# Designing a minibinder against a Brevibacillus TlpA family protein disulfide reductase

Target sequence: MKKLLLAVLVLAGSGIAVWEKPQPSAPVVADVQKPEVGFVAPHFTLTGLDNQTYKVEGKRDKPLLLNFWASWCGPCRMEAPDLQKIYEKYGGQIDMYGVNVTSSDSPEAAQAFVQSYKLTFPIPMDVSGSVANRYLVQAFPTTYLIDAQGIVRKKIIGMIDAKTLELELRQLQKEEK

Starting binder sequence: DRRGRVPAFMSPMREIDGRLFAVEAYLDEDGRVEAIVYVIEKDEFGRPRLLYEVRDLSPELREFVREAIEEARRVVQ

Co-folded model of the target and the binder:
């Protein structure tokens, strides 16, 4: 029996209490990850159609619009021009991720959709479907507005037009000041 | 044709008896939730496509529709 296991655990155990990052004293309700208003947006890392890495991991420089979609979804097609219009107008003030739920789609169909609607914002690919599951996506499209602290501020189920989305983004930016 | 209507959302696809389906829920002019069930098939390149509306609903498809309508009503509220 050796051994080392016990000695290592004891040293690691005593060292665990001194984790490199002290825990915030409190309150830490906003540190809980849930796809609900007032909580930290669930963290993820995905590869996009452009083969770049896209992350949600807490604080960010700009608010994030996170949109879950599929290429065969009619409401998603109707919404796509409005999302692009908003990105062209607000892309300097917000980040936008159009997360394709690739587990129930295909990379080829997603690419065709992006080309057809001339989308220029990032398209992360949820190949396993695990991100959509963590965000409890039960409808396409579903949109989350996430502030610069990584907190969910709005969940919008179903398609939304550019005018309504613009009002929501202005409200989001007002609340951050 | 859903003139003057905007679909509320499309459900995730679901496999029933080896076939893929999805439900599109939408609001009619009176604000009532309605739903259409579509068959989904993949083309030779693996791309999913909505093919046609299912009119004769099995018990499993009726339950799928009921779930989608309940979700759409929650969204509308």

All structures and binding effects described here are computed estimates, and only experiments could confirm them.

## 1. Y52->P

Binder residue Y52 sits in a loop and makes no lasting contact with the target. With proline in its place, computed binding goes up, and this design becomes the parent, the sequence on which further replacements are made.

P52 does not engage the target either, but two other binder residues now do: E24 rests against target P75, and L50 against target W72. Proline restricts the backbone, so it may shape the loop in a way that brings nearby side chains into position.

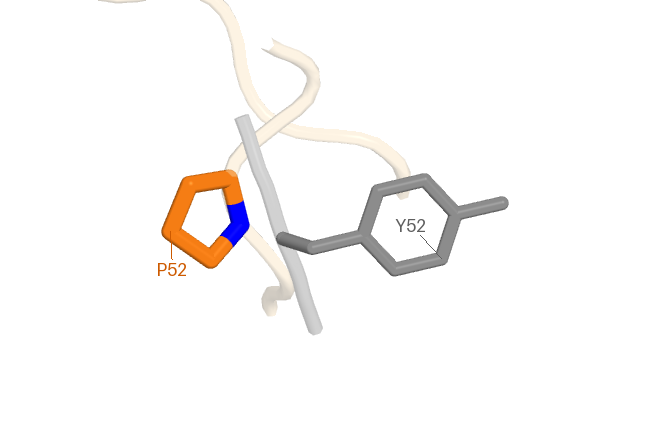
Y52->P is shown with the old side chain in gray and the new one in orange; target residues, blue in other close-ups, are too distant to appear. Dashes in these pictures mark polar contacts in a single prediction; the text goes by what most predictions agree on, which may be fewer bonds.

## 2. P7->D

In the parent, P7 on the binder's first strand lies against target G158 and M159. Aspartate here leaves predicted binding about the same, so the parent is kept.

D7 only grazes M159. Since a charged residue with less contact does equally well, the proline's packing at this spot probably contributes little.

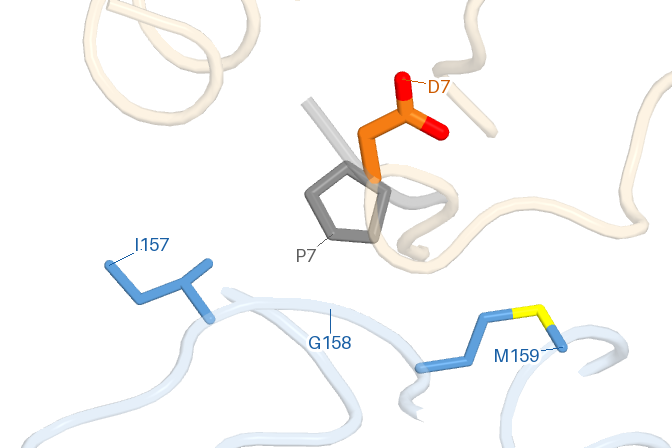
P7->D is shown beside target I157, G158 and M159.

## 3. A8->L

A8, also on the binder's first strand, touches target P75 and M159, and its backbone forms a hydrogen bond with the backbone of M159. The leucine design comes out far ahead in the prediction and becomes the parent.

L8 retains the hydrogen bond but shows no steady packing of its own, while binder P7 gains contact with target M78. These contacts do not readily explain so large a gain. Leucine suits a strand better than alanine does, so one possibility is that it steadies the segment that pairs with the target's backbone.

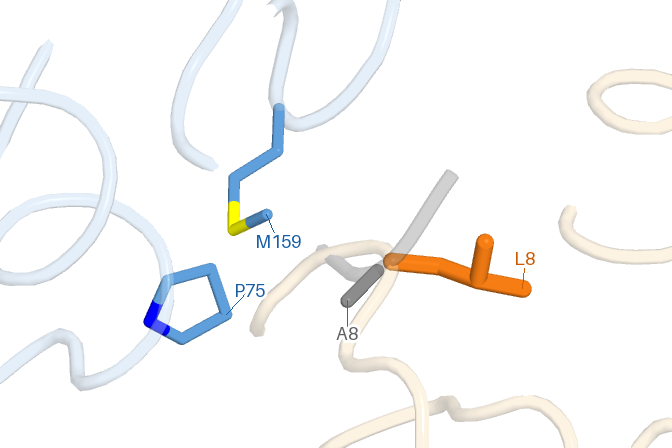
A8->L is shown with target P75 and M159.

## 4. L8->W + M10->Y

Both replacements put aromatic rings on the binder's first strand. L8 supplies the backbone hydrogen bond to target M159. M10 nestles against target W72, C73 and P75 and makes a backbone hydrogen bond to F140. The predicted effect is strongly negative, and neither replacement is kept.

The model cannot place this binder on the target with confidence, so there are no new contacts to interpret. A rigid tyrosine may not fit where flexible methionine does, or tryptophan may crowd the strand pairing. This design cannot separate the two possibilities.

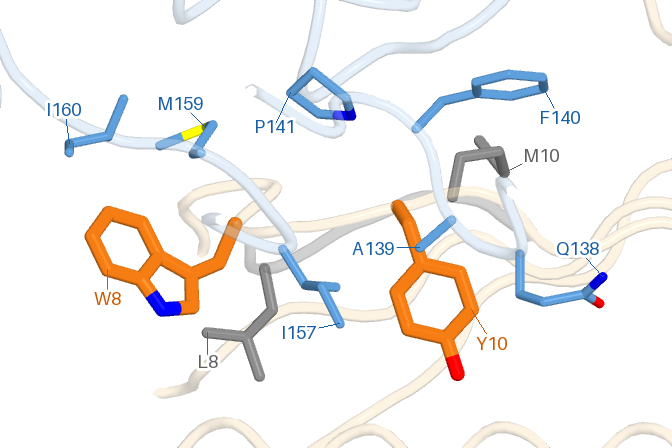
L8->W + M10->Y is laid onto the parent's pose, near target residues including Q138, A139, F140, I157 and M159.

## 5. M13->P + E71->L

M13, in a binder loop, contacts target W72 and S104, while E71, on the binder's helix, just brushes target I157. Together the replacements are predicted to strengthen binding, and both pass into the new parent.

P13 keeps the methionine's partners, L71 settles against target Q138 and I157, and binder P12 gains contact with target F140. Leucine is a more natural neighbor for nonpolar I157 than a charged glutamate, and consecutive prolines may stiffen the loop in a useful shape. Either replacement, or both, could account for the gain.

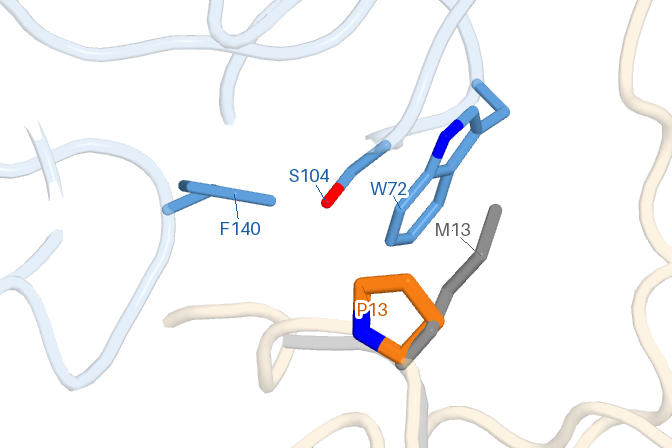
M13->P is shown with target W72, S104 and F140.

## 6. L8->A

Binder L8, whose only steady contact is its backbone hydrogen bond to target M159, reverts to alanine. Computed binding goes down, so leucine stays.

A8 keeps the hydrogen bond and again touches target P75 and M159, but binder P7 loses its contact with target M78. This mirrors design 3. Alanine has more direct partners yet fares worse, which suggests that leucine acts through the shape or placement of the strand.

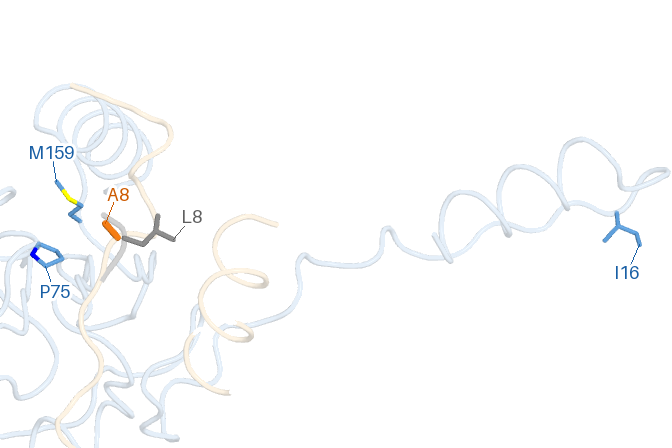
L8->A is shown with target I16, P75 and M159.

## 7. V6->L

V6 lies on the binder's first strand, without a persistent target contact. The leucine design is level with the parent by the score and is not carried forward.

The longer side chain reaches just far enough to skim target M159. Such a glancing touch probably buries too little nonpolar surface to matter.

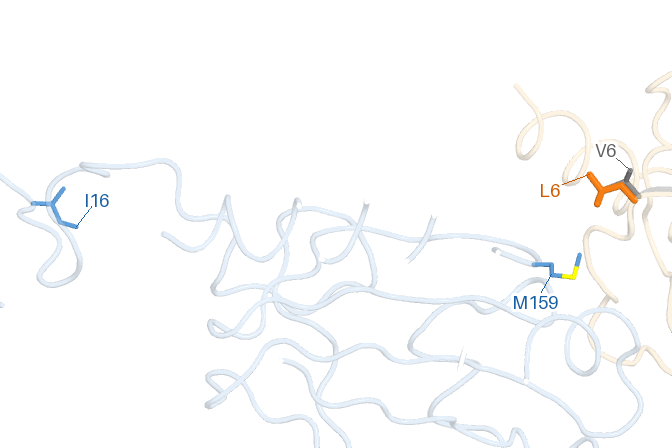
V6->L is shown near target I16 and M159.

## 8. F45->W + R74->G

Binder F45 is a loop residue with no regular partner on the target, and R74, on the helix, only lightly touches target Q138. The predicted effect is neutral, and the parent stands.

Neither W45 nor G74 holds a contact with the target. Both positions appear peripheral, although opposing effects could cancel within the pair. Glycine usually destabilizes a helix, so unchanged predicted binding does not show that it is harmless to the fold.

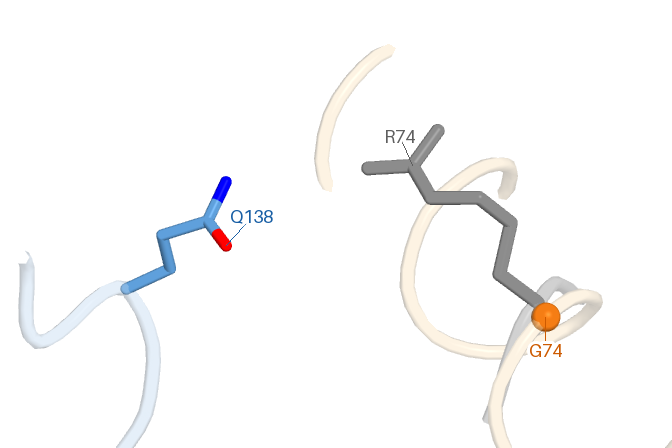
R74->G is shown beside target Q138.

## 9. R47->Y

R47, on the binder's fifth strand, leans against target E108 and A109. Computed binding hardly moves with tyrosine, and arginine is retained.

Y47 meets the same two residues, which suggests that a positive charge is not required next to E108. Binder R49 also comes close to target R77. Repulsion between these like charges might offset a benefit from the ring, but the design does not establish that.

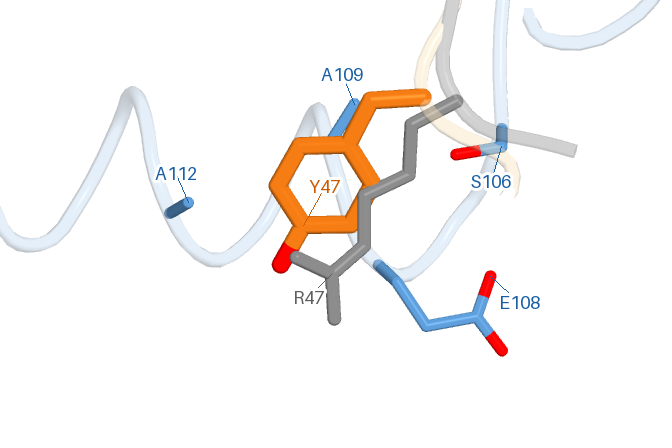
R47->Y is shown with target S106, E108, A109 and A112.

## 10. M10->E

Binder M10 lies against target W72, C73 and P75, with its backbone hydrogen-bonded to F140. The glutamate design is inferior by the score, so the parent keeps methionine.

E10 preserves all of these contacts, so the likely difference is chemical. Glutamate is similar to methionine in length, but its carboxylate must shed water to sit on this largely nonpolar patch, and it finds no charged partner there in return. Touching the same residues does not make two side chains equivalent.

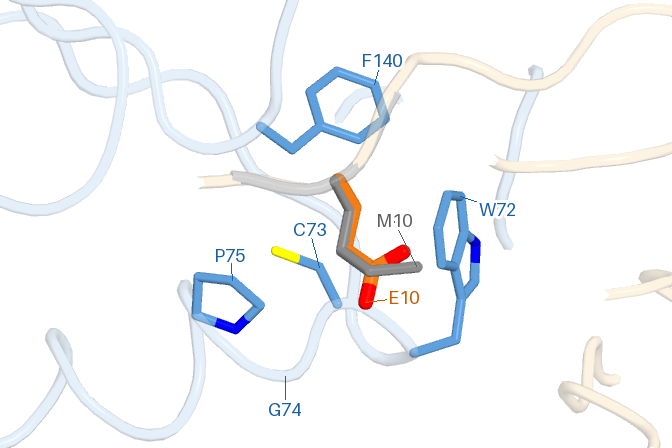
M10->E is shown with target W72, C73, G74, P75 and F140.

## 11. F9->I + L50->E

F9, on the binder's first strand, contacts target A139, and L50, on the fifth strand, contacts target W72. This design comes out far behind in the prediction, and both replacements are dropped.

I9 still meets A139, but E50 makes only faint contact with target W72 and R77. Binder P7 gains target P75, while M10 loses it, and the backbone hydrogen bond between binder L8 and target M159 disappears. Branched isoleucine may shift the first strand, and glutamate may deprive W72 of nonpolar cover. The loss cannot be assigned to either replacement alone.

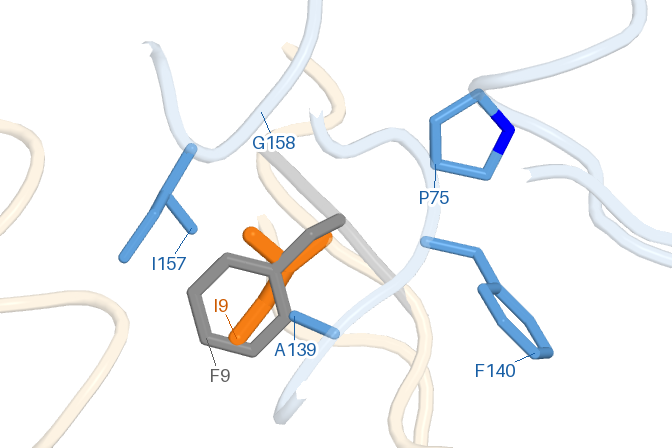
F9->I is shown with target P75, A139, F140, I157 and G158.

## 12. Q77->N

Q77 is the binder's C-terminal residue and has no stable contact with the target. Shortening it to asparagine is predicted neither to strengthen nor to weaken binding appreciably, and the parent is unchanged.

N77 also stays clear of the target. Exchanging one amide for another at a free chain end presumably alters little that the target encounters.

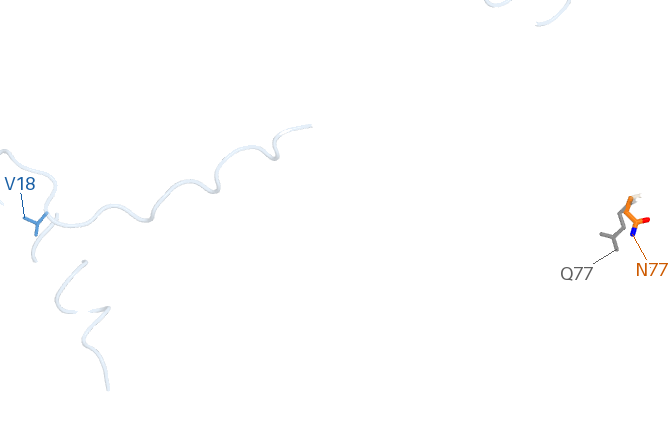
Q77->N is shown with target V18.

## 13. P7->L

In the current parent, binder P7 rests on target M78. Leucine comes out about even in the prediction and is not adopted.

L7 touches both P75 and M78 on the target, yet the added contact brings no clear benefit. Aspartate is similarly neutral in design 2, on an earlier parent, so this first-strand position seems to tolerate quite different side chains.

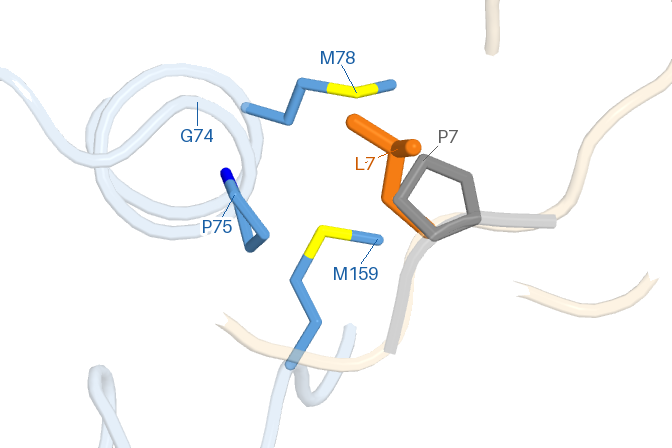
P7->L is shown with target G74, P75, M78 and M159.

## 14. P12->Q

P12, in the loop after the binder's first strand, sits against target Q138 and F140. With glutamine, computed binding holds steady, and proline remains in the parent.

Q12 keeps both partners, adds packing against target V137, and forms a hydrogen bond to the V137 backbone. Its own backbone also bonds to that of Q138. These hydrogen bonds replace bonds to water, and the loop gives up proline's rigidity, so gains and costs may roughly balance.

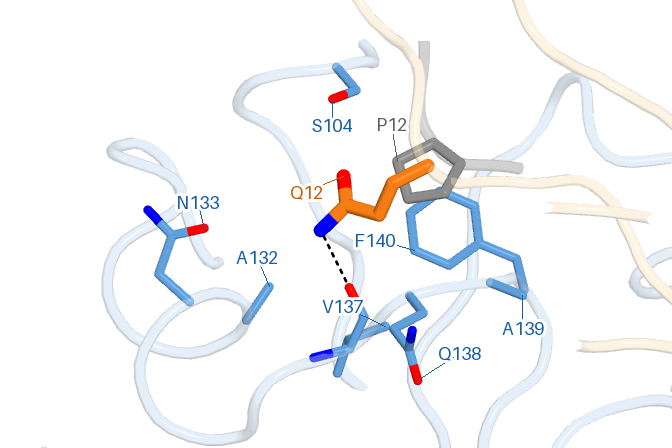
P12->Q is shown among target residues including V137, Q138, A139 and F140.

## 15. L8->I

Binder L8, which pairs through its backbone with target M159, is exchanged for its isomer. The two designs are about equal by the score, so leucine is kept.

I8 maintains the hydrogen bond, and binder P12 picks up a contact with target A139. Alongside the alanine results, this suggests that position 8 benefits from a medium-sized aliphatic side chain, with the exact branching mattering little.

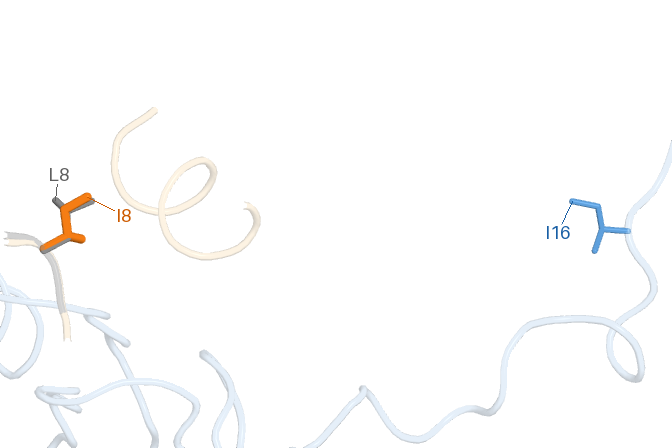
L8->I is shown near target I16.

## The resulting design and what the target favors

The best design overall is design 5, which carries A8->L + M13->P + Y52->P + E71->L. Its predicted binding is far stronger than that of the starting binder, and its interface is modelled with confidence.

Final binder sequence: DRRGRVPLFMSPPREIDGRLFAVEAYLDEDGRVEAIVYVIEKDEFGRPRLLPEVRDLSPELREFVREAIELARRVVQ

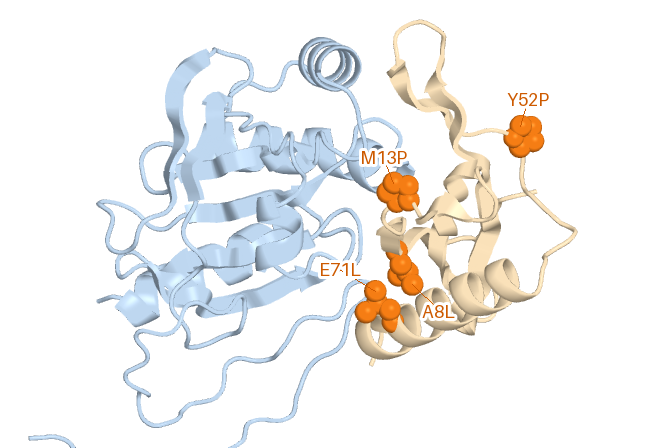
The whole final complex is shown with the target in pale blue, the binder in pale orange, and side chains that differ from the start as orange spheres.

The predictions favor a binder whose first strand is held by backbone hydrogen bonds, from position 8 to target M159 and from position 10 to target F140. Position 8 does better with leucine or isoleucine than with alanine. Position 10 does best, among the residues tried, with flexible, nonpolar methionine against target W72, C73 and P75. Between them, binder F9 covers target A139.

Around this strand, the favored contacts are mostly nonpolar. Binder P13, A22, I40, P48 and L50 gather around target W72, while L71 and V75 on the helix meet target I157. Proline is favored at binder loop position 52, and P13 with L71 is favored as a pair. Binder positions 6, 7, 12, 45, 47, 74 and 77 accept the replacements tried without a clear gain, even where contacts are added.

The predictions argue against a negative charge at binder position 10, against large aromatic rings at 8 and 10 together, and against combining isoleucine at 9 with glutamate at 50. Above all, they favor keeping the backbone pairing intact and the target surface around W72 covered by nonpolar side chains.